User: My target is a response regulatory domain-containing protein from Pseudomonas: MKPRSLDIQRQILVLEDDPRQRELLTEILTEQGLNVVAVASSDDALAHMDTRGSDTKLVIADVNVPGMLDGLAFAQLAAASWPTVPFIIISGYIDQDLAILPRRAAFLPKPWGVDDLCQLVENLLPRR

The starting minibinder is: QRRADDPKAVFKLRRNGHSIEAERRYVRADDDDDDDGVVYSYDIVLRDKNGDVIERVVIYASADDDEDDVVAAVYAALFRLLIRLLAEMEAQQQ

Computed backbone of the complex, before any changes:
């Protein structure tokens, strides 16, 4: 007898300080069937990964956020402790040639469209 | 006087009077061993506003170590010290 299929918790961390963008990201991702935890500062993102990093399947982080770290620095540090977690880095400034990304990361430049976001999510966190 | 090939700080943060710094230093091998086991160290220090050490992590590495593993260990230590700093800041708020 085969064991029953288990639903996989697809938890996403969203780091975005603008409440409208945070709500929009949450709405889009929830419609894709993802469980979203949204935080407004890198300090809250650090704390979240410290307690729930093993449950986190994807991180989406805006670069310009309040806290001790910007979103890119947060992603670099978190990726070292959770190397299988992919990251989407949302940036309004495009000097991306000089940015050092985590290994499993992609840029999403502002302004971003829903289709581009969803395509990156599917590429980095495919269903199943 | 600083050596030309010796690195400066690889991470530096100041917040709420505290600081976290990580610095790579060369660590010389035994006089008797040319291909030695210890080449450099990362000295990762959280200090309070008076400059006193709250927590320190030292990570030793050699040419034989996988560089990605060494970097991951350094970043994990930095993550832990950032969490400690958050706890110190919350204690100040209470």

How does it sit on the target?

Expert: Mostly through one helix. Binder Tyr75, Leu78, Phe79, Leu82, Ile83, Leu85 and Leu86 cover a largely hydrophobic patch around target Leu46, Met68, Leu77 and Trp82. From the binder's first strand, Phe11 meets target Leu69, while Leu13 and Arg15 lie against target Met68. Binder Asp68 forms a salt bridge with target Arg103. All structures and outcomes here are computed predictions, not measurements.

User: Is D68Q/L78V/F79S an improvement on this parent sequence?

Expert: No, a large predicted step backward. Binder Phe79 normally nestles among target Leu46, Met49, Asp50 and Trp82. The variant gives up that ring, shortens Leu78 and neutralizes Asp68, leaving no reliable pose. Any of the three could contribute.

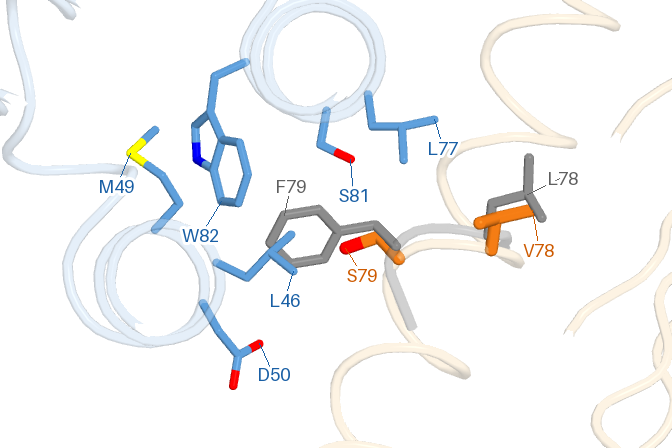
F79S and L78V overlaid on the parent pose near target Leu46, Leu77 and Trp82, with old side chains gray, new ones orange and target residues blue. Each close-up shows one of several predicted models, with close polar atoms joined by dashes; the text counts only contacts that most of the models share.

User: If we make R15V/Y75D/I83K, do we lose affinity?

Expert: Yes, predicted affinity falls sharply, and the binder's placement becomes uncertain. Tyr75 covers target Leu77 and Ala80 in the parent, and Ile83 meets target Leu46 and Asp50. Charges probably suit these mostly nonpolar sites poorly, though replacing Arg15 beside target Met68 may also matter.

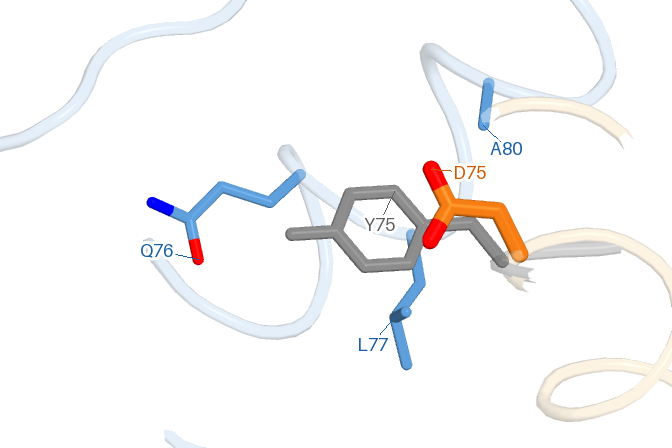
Y75D overlaid on the parent pose, near target Gln76, Leu77 and Ala80.

User: Is the target bound less tightly after F11L?

Expert: Yes, less tightly in the model. Phe11 reaches target Leu69, whereas the smaller leucine finds no lasting partner, suggesting that the ring's reach matters. The binder's salt bridge to target Arg103 also disappears.

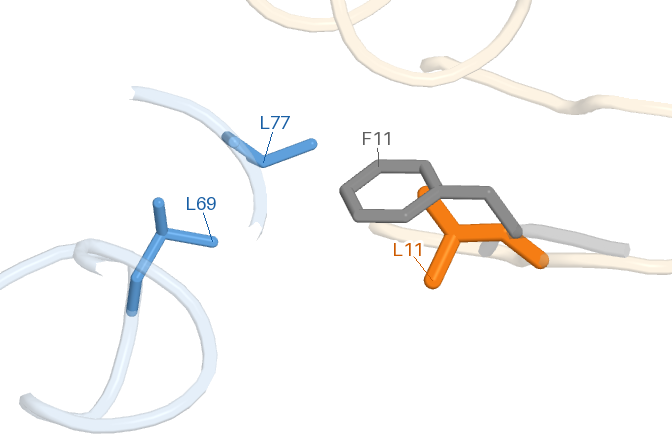
F11L beside target Leu69 and Leu77.

User: Is L82M/I83Q/L86I an upgrade or a downgrade?

Expert: A major predicted downgrade, with no dependable bound arrangement. All three original side chains touch target Leu46, and both leucines also meet target Met68. Reshaping two and making the third polar plausibly disrupts this hydrophobic cluster.

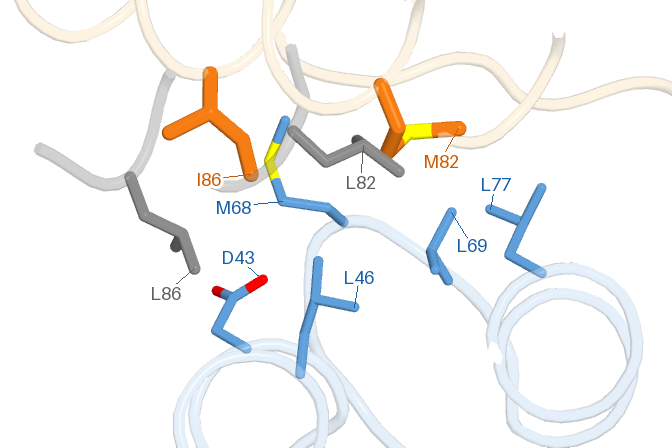
L82M and L86I near target Asp43, Leu46, Met68 and Leu69.

User: Does L78I/F79L improve on the parent sequence?

Expert: No, it is predicted to be far worse and cannot be placed with confidence. Binder Leu78 normally rests on target Leu77, with Phe79 between target Leu46 and Trp82. Both replacements remain hydrophobic, so shape and volume seem to matter too.

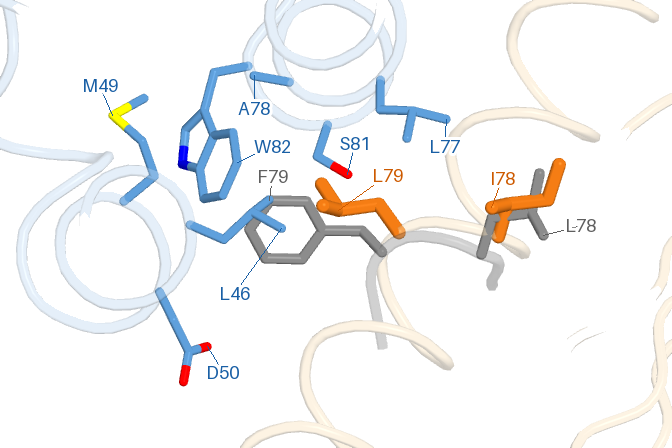
F79L and L78I near target Leu46, Leu77 and Trp82.

User: Does A76L/L85I cost us affinity?

Expert: Yes, computed affinity falls. Leu76 sits against target Ser81, which alanine only grazes, and Ile85 keeps leucine's contact with target Met68. These contacts do not explain the loss.

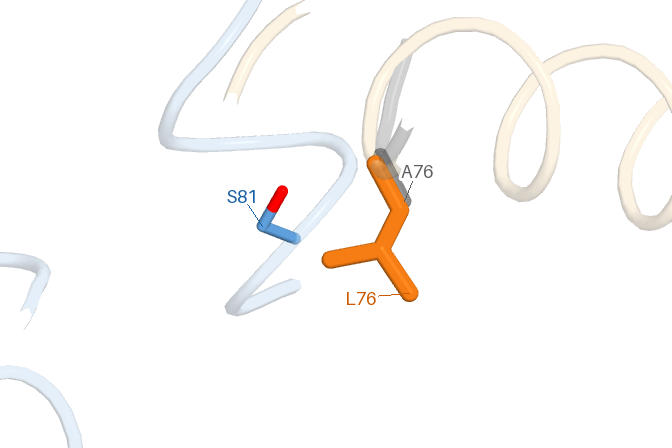
A76L beside target Ser81.

User: Is binding looser after L13V/L85I/L86H?

Expert: Yes, it is expected to loosen. Val13 and Ile85 still reach target Met68, but His86 retains only target Asp43, giving up Leu46 and Met68. Binder Glu90 also comes close to target Asp44, a like charge. Lost packing and repulsion may outweigh the strand's new contacts with target Gly67 and Leu77.

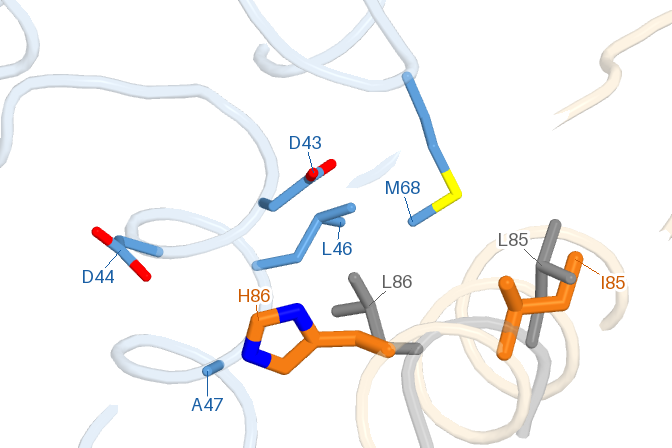
L86H and L85I near target Asp43, Asp44, Leu46 and Met68.

User: Upgrade or downgrade for R15E/A72L/A76E?

Expert: Neither; the prediction is a sideways move, so the parent sequence stays. Glu15 keeps the contact with target Met68, Leu72 meets target Ala80 more fully, and Glu76 only brushes the surface. Binder Phe79 gains target Leu77, but Leu82 leaves target Leu46 and the bridge to target Arg103 breaks. Gains and losses may cancel.

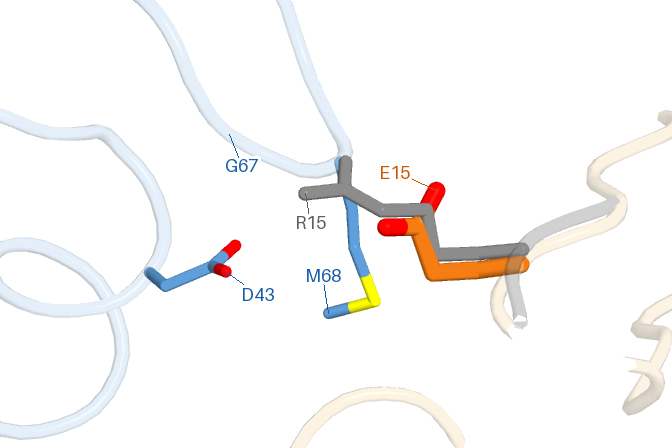
R15E near target Asp43, Gly67 and Met68.

User: Is D68E/M89L an improvement?

Expert: Yes, a predicted improvement, and it becomes the parent sequence. The contacts offer no clear reason: Glu68 only skims target Arg103, where aspartate makes a salt bridge, and neither residue at binder position 89 holds a steady contact. Elsewhere, Phe79 gains target Leu77 while Leu82 loses target Leu46.

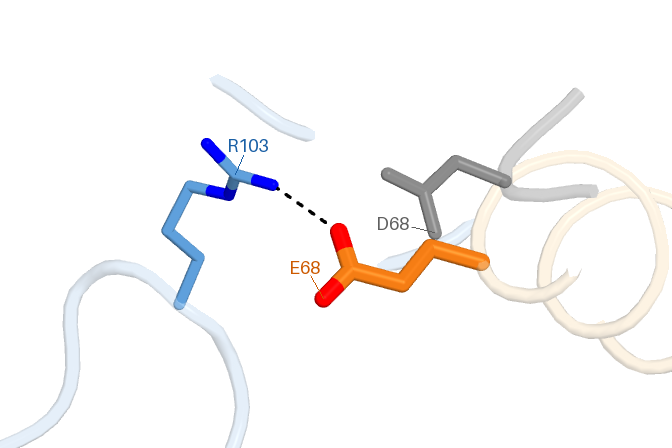
D68E beside target Arg103.

User: If we make L78F/F79K/L82F, do we lose affinity?

Expert: Yes, modelled affinity drops steeply, and no convincing pose emerges. Lysine puts a charge where Phe79 meets target Leu46, Leu77 and Trp82. The new rings may also crowd target Leu77, Met68 and Leu69, which the parent's leucines already touch.

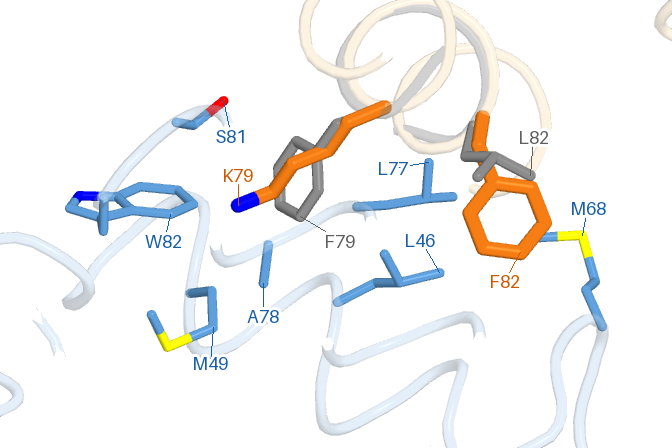
F79K and L82F overlaid on the parent pose, near target Leu46, Met68, Leu77 and Trp82.

User: On the current parent sequence, does F11L loosen binding?

Expert: Yes, predicted binding is far weaker. Leucine again loses the contact with target Leu69, although binder Leu82 regains target Leu46. Seeing this single mutation hurt in two backgrounds supports a role for the ring's reach.

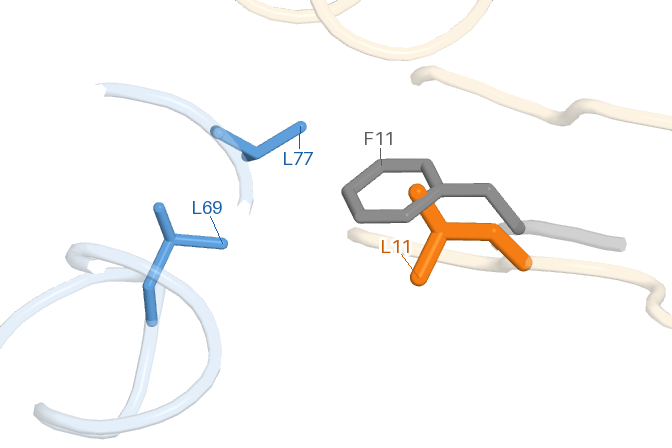
F11L near target Leu69 and Leu77.

User: Is Y75I an upgrade or a downgrade?

Expert: A severe downgrade in the prediction, leaving the pose unresolved. The parent's Tyr75 lies against target Gln76 and Leu77, and a shorter, branched side chain probably cannot replace its broad aromatic face. Here one mutation accounts for the whole loss.

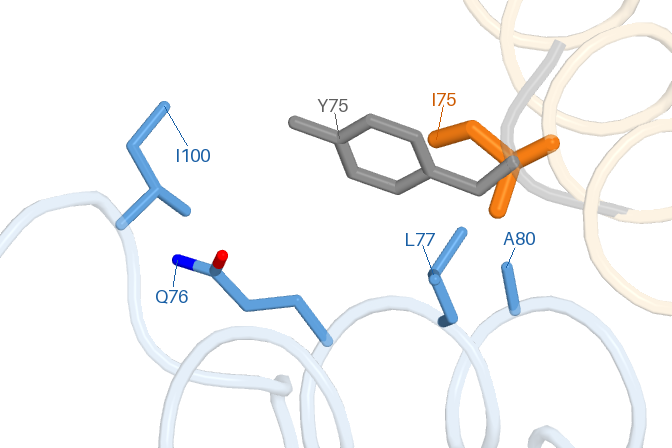
Y75I near target Gln76, Leu77 and Ala80.

User: Does Y75H/L78Q/F79I improve on the parent?

Expert: No, it is a long step backward in the model, without a trustworthy pose. All three parent residues touch target Leu77. Two more polar side chains and the loss of the Phe79 ring likely leave that leucine poorly covered.

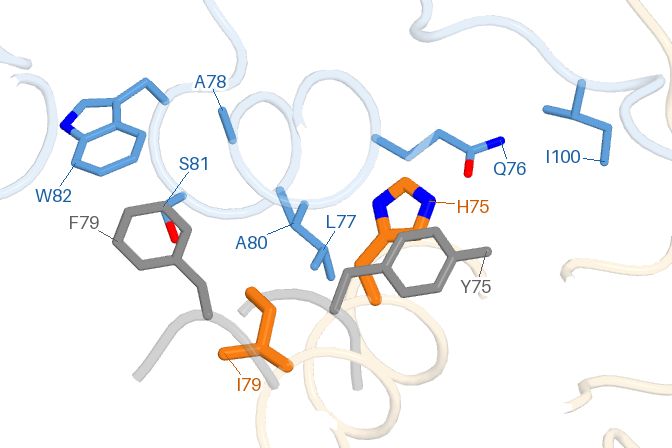
F79I and Y75H near target Gln76, Leu77 and Trp82.

User: Do we give up affinity with E68K/F79L/L82V?

Expert: Yes, expected affinity falls. Leu79 keeps target Leu46, Leu77 and Trp82 but misses Met49, Asp50 and Ala78. Val82 still meets target Met68 and Leu69, while Lys68 loses the faint contact with target Arg103, perhaps through repulsion. Binder Ile83 also leaves target Leu46, so thinner packing may contribute.

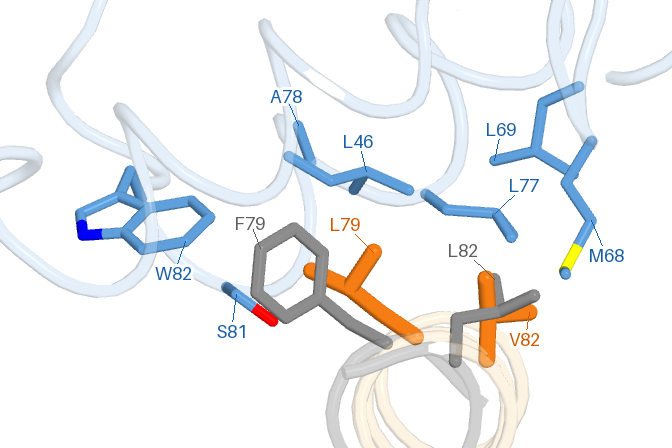
F79L and L82V near target Leu46, Met68, Leu69 and Trp82.

User: Is the target held less tightly after L13D/F79T?

Expert: Yes, much less tightly by prediction, with no well-defined placement. Aspartate brings a charge to where Leu13 touches target Met68, and threonine is probably too small and polar for Phe79's site beside target Trp82. Their effects cannot be separated.

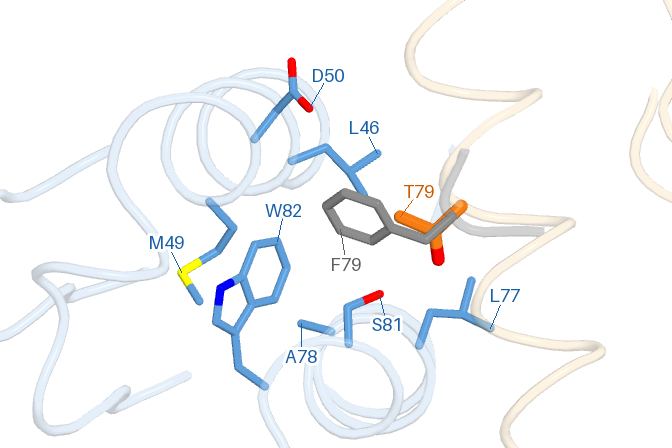
F79T overlaid on the parent pose, near target Leu46, Leu77 and Trp82.

User: Upgrade or downgrade for A76R?

Expert: A predicted upgrade, which joins the parent sequence. Alanine hardly reaches target Ala80 and Ser81, whereas arginine lies against both. Its long chain probably supplies packing while its charged tip stays in water. Length alone may not suffice, since the variants with leucine or glutamate here bring no gain, though both carry other mutations.

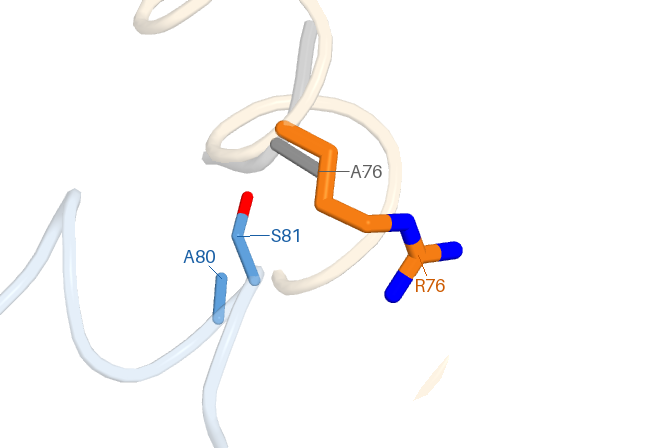
A76R beside target Ala80 and Ser81.

User: Is Y60E/I83V/E90R an improvement?

Expert: Yes, a computed improvement, and all three mutations carry forward. Arg90 forms a salt bridge with target Asp44, where glutamate has no stable partner. Val83 keeps target Asp50 but loses Leu46, and binder position 60 makes no lasting contact either way. Binder Leu82 regains target Leu46 as Leu86 leaves it, and Phe79 loses target Met49 and Asp50. The new charge pair is a plausible cause, but no variant isolates it.

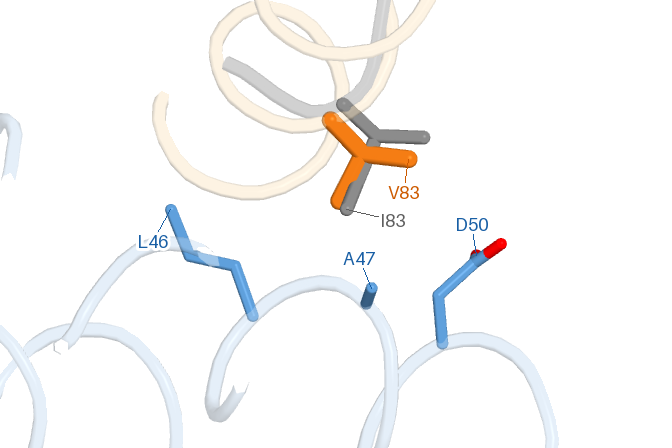
I83V near target Leu46, Ala47 and Asp50.

User: If we make L85M, do we lose affinity?

Expert: No, predicted affinity is roughly kept, and the parent sequence retains Leu85. Methionine only grazes target Met68, which leucine contacts more fully, suggesting some tolerance at this spot.

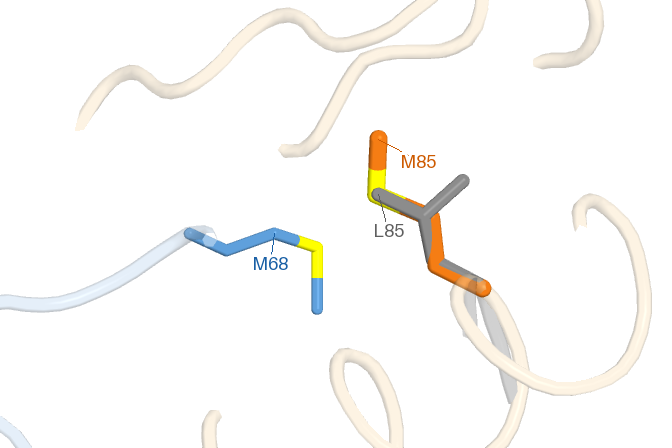
L85M beside target Met68.

User: Which design is best overall, and what does this target want?

Expert: The best carries Y60E/D68E/A76R/I83V/M89L/E90R and is predicted to bind far better than the start, with a confidently modelled interface: QRRADDPKAVFKLRRNGHSIEAERRYVRADDDDDDDGVVYSYDIVLRDKNGDVIERVVIEASADDDEEDVVAAVYRALFRLLVRLLAELRAQQQ

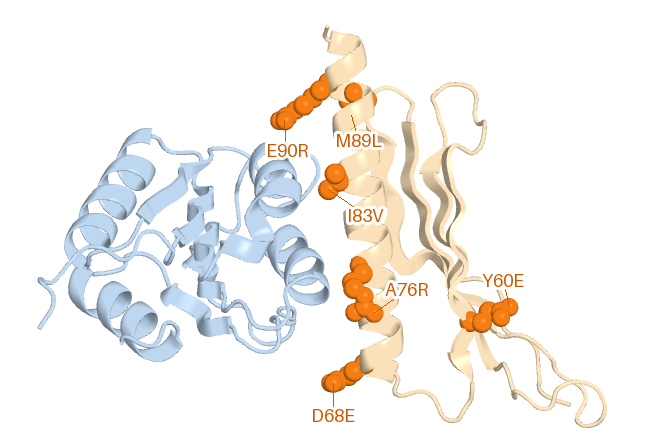
The final complex, with the target pale blue, the binder pale orange and side chains that differ from the start as orange spheres.

The predictions favor an aromatic and hydrophobic center on the binder: Phe11 on target Leu69, Tyr75 on target Leu77 and Ala80, and Phe79 among target Leu46, Leu77, Ala78 and Trp82. Single mutations support the first two rings, while the case for Phe79 rests on combined changes. Binder leucines complete the patch, with Leu78 on target Leu77 and Leu13, Leu82, Leu85 and Leu86 around target Met68.

At the rim, they favor reach and complementary charge. Binder Arg76 lies along target Ala80 and Ser81, and in the final model Arg15, Glu68 and Arg90 form salt bridges with target Asp43, Arg103 and Asp44, respectively. They argue against shrinking the three rings, putting polar or charged groups into the hydrophobic center, or assuming that one nonpolar side chain can stand in for another.